The target was a LuxR family transcriptional regulator from the Pseudomonas syringae group.

Target sequence: MLRDNGTLPGSTPPSPVIQAAVLLTVKERQVLEWVAAGKTAWEIARIQECTEATVHFHTCNIRRKFDVHSLSAALVMAIRQGVISMR

Starting minibinder sequence: SNEAKKNVRAPPPDPEAVEEYIEYLKEIKGDVSEKLLLEMIETARKNFNLTDEEFEEFVRRVL

Every structure and every effect on binding described here was computed rather than measured.

Trial 1 made the replacements K6G and L63Q in the starting binder, and the result ranked far better. Both positions lay in loops, and neither held a steady contact with the target before or after. The contacts therefore did not explain the gain, nor could it be assigned to either replacement. Both were carried forward in the best design so far.

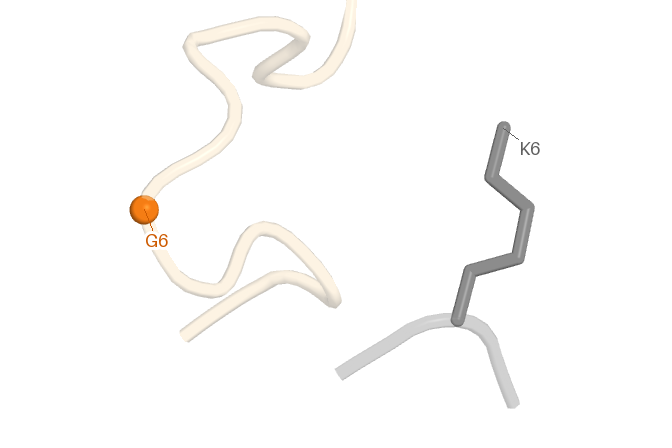
K6G, with the old binder laid onto the new pose, the old side chain gray and the new residue orange; target residues, blue in these close-ups, are too distant to be drawn here. The close-ups each come from a single predicted structure, whose polar contacts are dashed; the discussion ignores those that don't recur across predictions.

In trial 2, Y24D with F48Y was predicted to diminish binding greatly. The binder's Y24, on helix 1, had hydrogen-bonded to the target's H56 and packed against H56, T59, C60 and R63. Its F48, on helix 2, had rested on the target's F57. The variant could not be placed reliably on the target. A short, charged aspartate probably could not cover the surface that tyrosine had, although the hydroxyl added at position 48 may also have mattered.

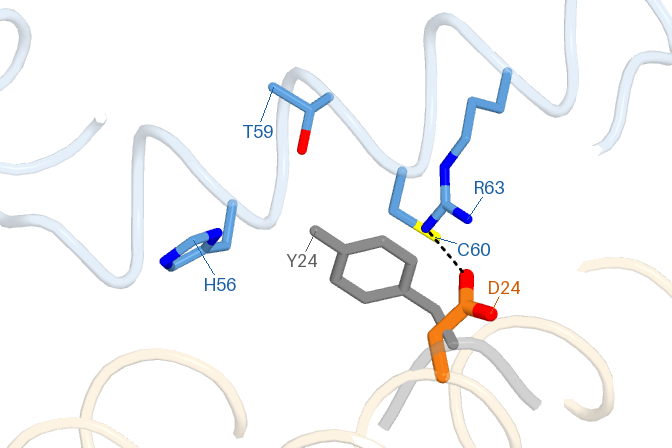
Y24D beside the target's H56, T59, C60 and R63.

Trial 3 paired Y24D with I28H and also ranked far worse. The binder's I28, on helix 1, had only grazed the target's H56 in the best design so far, and again no dependable pose emerged. Losing the broad contact of Y24 was the simplest explanation for both this trial and the previous one, though it was never tested alone.

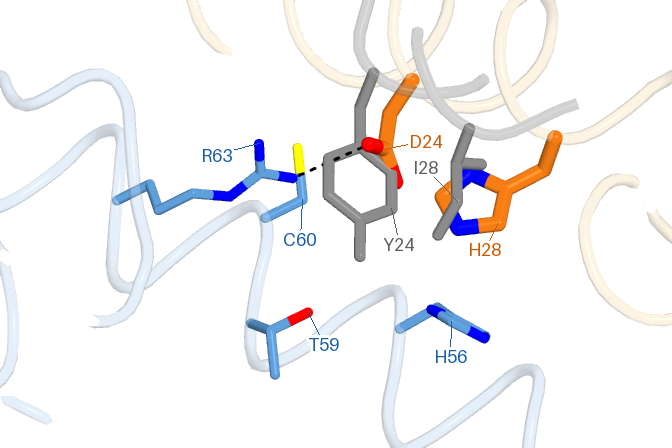
Y24D and I28H near the target's H56, T59, C60 and R63.

E39V and N47F, both on helix 2, gave a much poorer predicted binder in trial 4. The binder's E39 had just brushed the target's A53, while N47 had lain against the target's F57. Placing one aromatic ring beside another can look attractive, but the variant's position on the target was left uncertain. Both replacements exchanged polar groups for hydrophobic ones, and either could have been responsible.

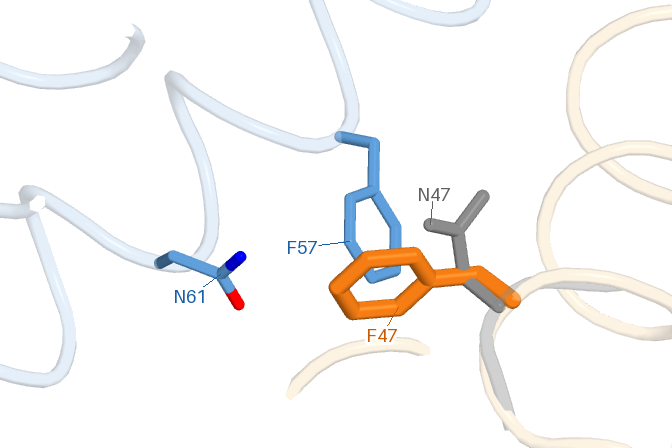
N47F near the target's F57 and N61, with the variant laid onto the earlier design's pose.

Trial 5 introduced Y21A and T43D, which were expected to hurt binding badly. The binder's Y21, on helix 1, had packed against the target's F57 and C60, and T43 had met F57 from helix 2. No trustworthy complex was obtained. Alanine removed a ring and aspartate brought a charge toward a hydrophobic side chain, so each plausibly spoiled the packing around F57.

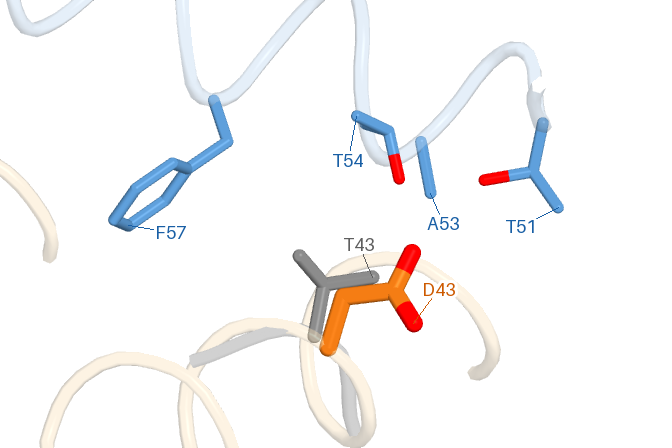
T43D near the target's T51, A53, T54 and F57, with the variant laid onto the earlier design's pose.

With M40Q and F48R, the design in trial 6 was predicted to bind far worse. The binder's M40, on helix 2, had covered the target's A53 and H56, and F48 had touched F57. The variant found no well-defined pose. Burying an amide or a charge is costly without polar partners, which may be why these replacements together suited the surface poorly.

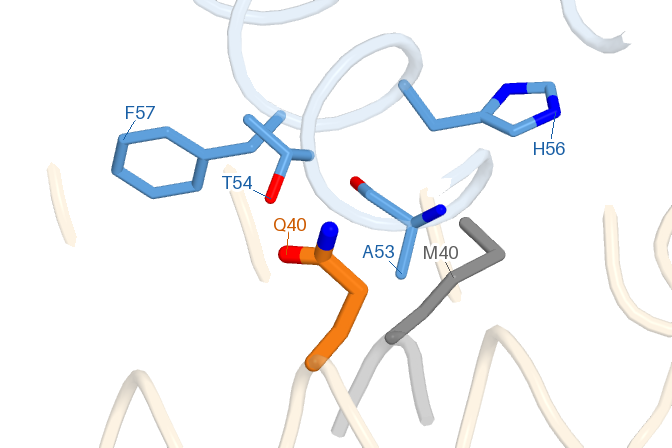
M40Q near the target's A53, T54, H56 and F57, with the variant laid onto the earlier design's pose.

Trial 7 combined E27R with F48L and ranked far worse. The binder's E27, on helix 1, had formed a salt bridge with the target's R63, and arginine would turn that attraction into repulsion. Leucine kept position 48 hydrophobic but offered the target's F57 no ring. With the pose uncertain, the charge reversal was a likely contributor but an unproven one.

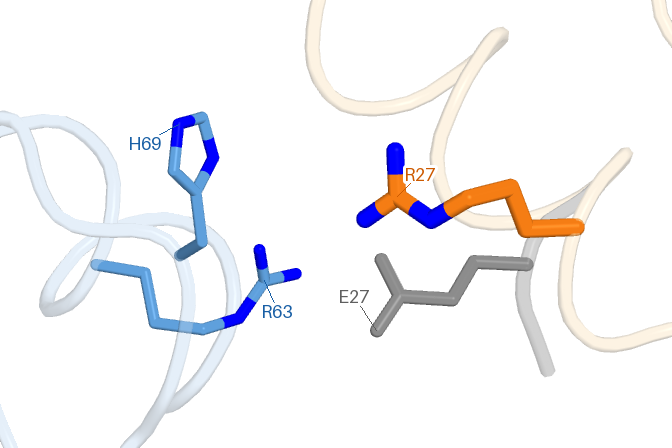
E27R near the target's R63 and H69.

In trial 8, T43F and N47F were predicted to diminish binding sharply. Both original binder residues had packed against the target's F57, and the variant had no reliable placement. Adding two rings one helical turn apart may have crowded a site already flanked by the binder's Y21 and F48.

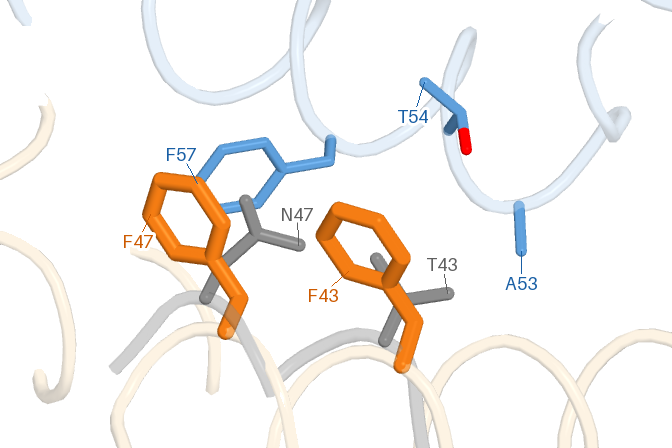
T43F and N47F near the target's A53, T54 and F57.

T43Q with F48L made a poorer predicted binder in trial 9. The binder's Q43 no longer packed against the target's F57, instead touching A53 and hydrogen-bonding to T54, while L48 still reached F57. The new hydrogen bond apparently did not repay the changes in packing. Because F48L was compatible with a defined pose here, suspicion for the larger loss in trial 7 shifted toward E27R.

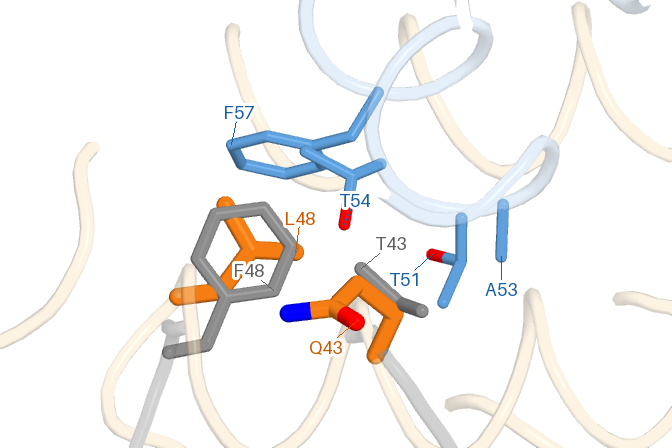
T43Q and F48L near the target's T51, A53, T54 and F57.

Trial 10 tested E20T and T43V, and the pair was predicted to boost binding. On helix 1, the binder's T20 kept the contact E20 had made with the target's R64 and added C60, while the nearby binder residue E16 now packed against R64. On helix 2, V43 retained the target's F57 and gained A53. Valine resembles threonine with a methyl in place of the hydroxyl, so it plausibly suited this hydrophobic spot without adding bulk. The credit could not be divided, and both replacements joined the best design so far.

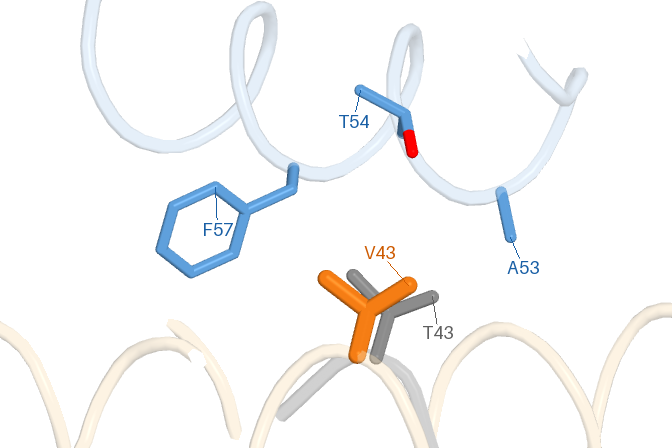
T43V beside the target's A53, T54 and F57.

In trial 11, A10L and E16K left the ranking about the same. Binder position 10, in a loop, made no steady target contact as either residue. On helix 1, K16 only skimmed the target's R64, against which E16 had packed. The tolerance of a charge reversal suggested that this contact contributed little. Neither replacement was kept.

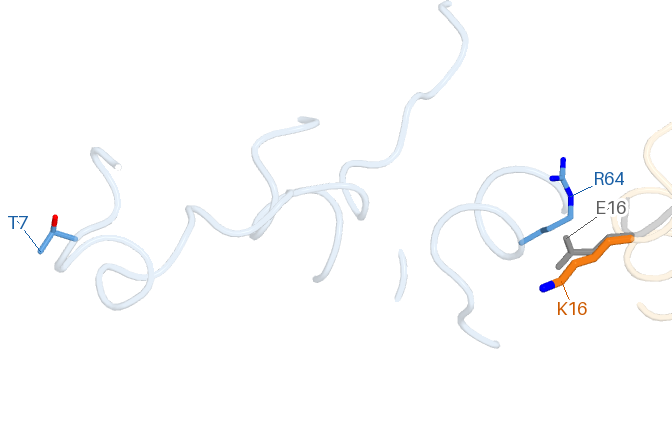
E16K near the target's T7 and R64.

The replacements in trial 12, I28R and L36R, were expected to hurt binding severely. The binder's I28 had made only glancing contact with the target's H56, whereas L36, on helix 2, had packed against E52 and A53. Arginine might have been expected to pair with the target's E52, but no convincing pose resulted. Long, charged side chains may have disturbed hydrophobic packing at the interface or within the binder.

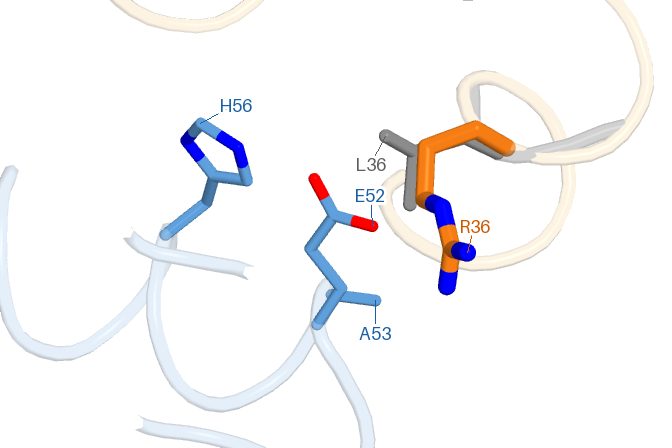
L36R near the target's E52, A53 and H56, with the variant laid onto the earlier design's pose.

Trial 13, with E16Q and N47W, ranked worse. The binder's Q16 kept only a faint contact with the target's R64, W47 still packed against F57, and the binder's T20 lost its contact with C60. Since position 16 had tolerated lysine, tryptophan was the likelier cause, perhaps by nudging the binder aside. It did retain a defined pose, so size at position 47 could not alone explain the earlier results with N47F.

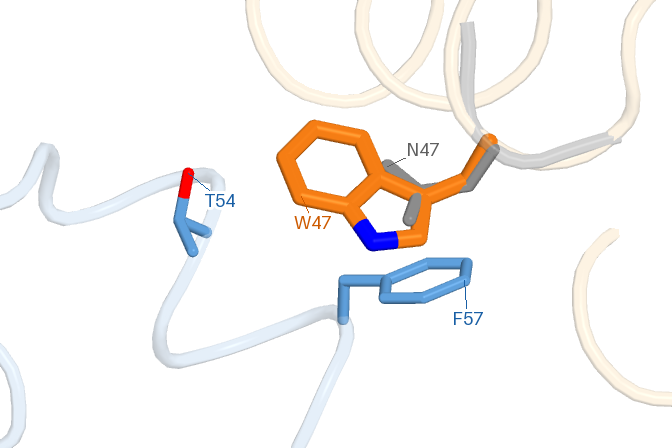
N47W beside the target's T54 and F57.

E16K and A44G were predicted to leave binding essentially unchanged in trial 14. The binder's K16 lightly touched the target's R64 and D67, in place of the firmer contact between E16 and R64. Position 44, on helix 2, had no steady target contact before or after. Bringing lysine near an aspartate gave no evident advantage, and the pair was not carried forward.

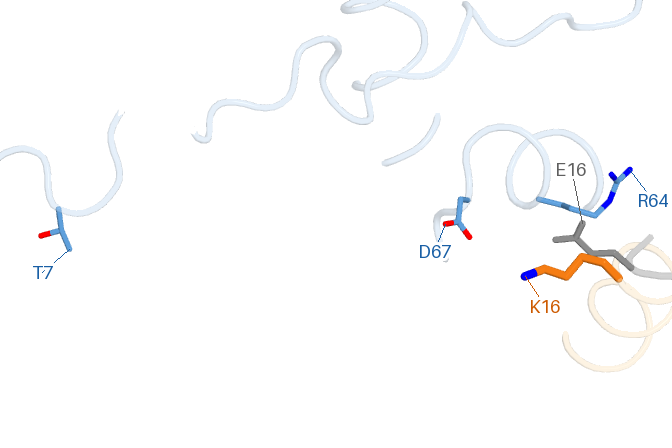
E16K near the target's T7, R64 and D67.

Trial 15 put Y24R together with F48Y and produced a far poorer predicted binder. No secure pose remained to replace the contacts of the binder's Y24 with the target's H56, T59, C60 and R63, or of F48 with F57. Variants with either charge at position 24 had now fared badly, suggesting a need for tyrosine's ring and hydroxyl. F48Y remained hard to judge because it appeared only alongside the loss of Y24.

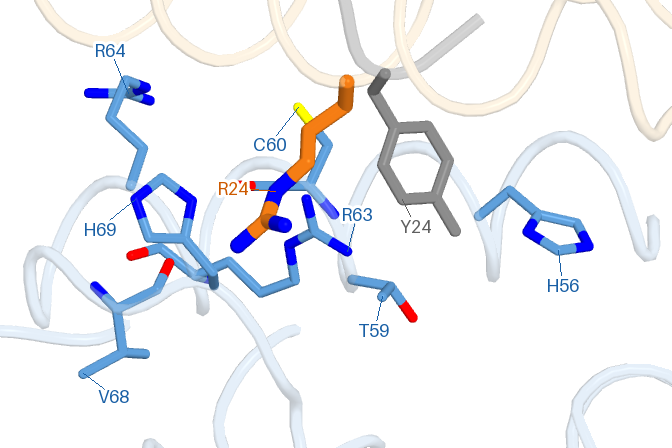
Y24R near the target's H56, T59, C60, R63 and R64, with the variant laid onto the earlier design's pose.

In trial 16, the design carrying Y21W and E39A was predicted to bind worse. The binder's W21 kept the target's F57 and C60 and also reached H56, while A39, like E39, hardly met the target's A53. Touching more of the target did not bring a better ranking. The larger ring may have fitted awkwardly, or the glutamate may have served a role that the contacts did not reveal.

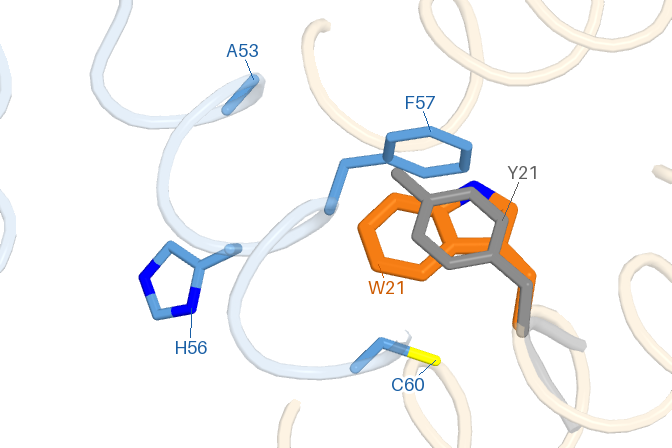
Y21W beside the target's A53, H56, F57 and C60.

Trial 17 made the replacements I28V and M40L and ranked far worse. The binder's V28 lost the marginal contact with the target's H56, while L40 packed against A53 and H56 as methionine had. Such small contact changes did not account for so large a drop. Flexible, unbranched methionine may have fitted better than either leucine or glutamine, or I28 may have supported the binder's own packing.

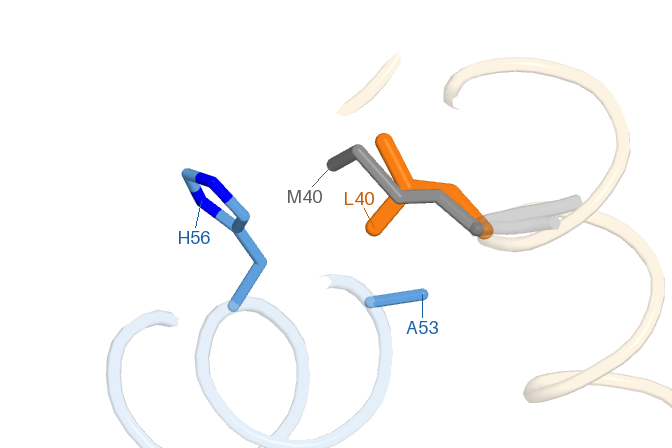
M40L beside the target's A53 and H56.

The best design overall came from trial 10 and carried K6G, L63Q, E20T and T43V. It ranked far better than the start, and its interface was predicted with confidence.

Final sequence: SNEAKGNVRAPPPDPEAVETYIEYLKEIKGDVSEKLLLEMIEVARKNFNLTDEEFEEFVRRVQ

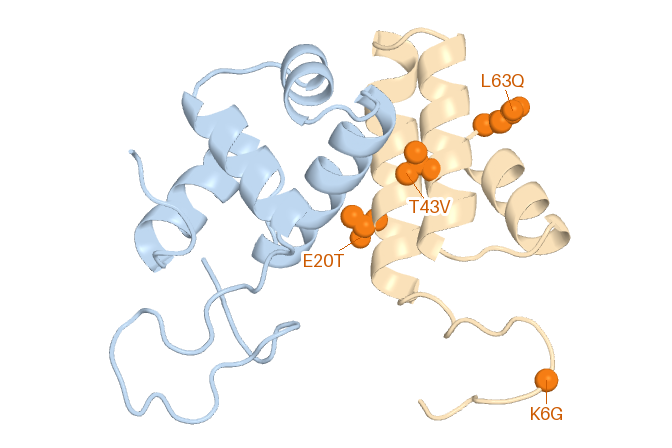
The whole final complex, with the target pale blue, the binder pale orange and the side chains that differ from the start as orange spheres.

The predictions favored a binder that laid two helices against the target's helical surface from E52 to R64. On binder helix 1, they favored tyrosine at 24 to hydrogen-bond to the target's H56 and span T59, C60 and R63, tyrosine at 21 against F57 and C60, and an acidic residue at 27 opposite R63. Compact T20 met the target's C60 and R64, with the binder's A17 and the more tolerant position 16 also beside R64.

On binder helix 2, the favored residues were leucine at 36 against the target's E52 and A53, methionine at 40 over A53 and H56, and a small hydrophobic valine at 43 between A53 and F57. The binder's N47 and F48 completed the packing around the target's F57.

The predictions disfavored removing or charging the binder's aromatic residues, placing a positive charge opposite the target's R63, adding polar groups at the hydrophobic contacts of helix 2, and crowding F57 with extra or larger rings. Even conservative changes at binder positions 28 and 40 were disfavored together. Because all replacements came in pairs, each single-position preference remained an inference, and the largest predicted gain came from loop positions with no steady target contact.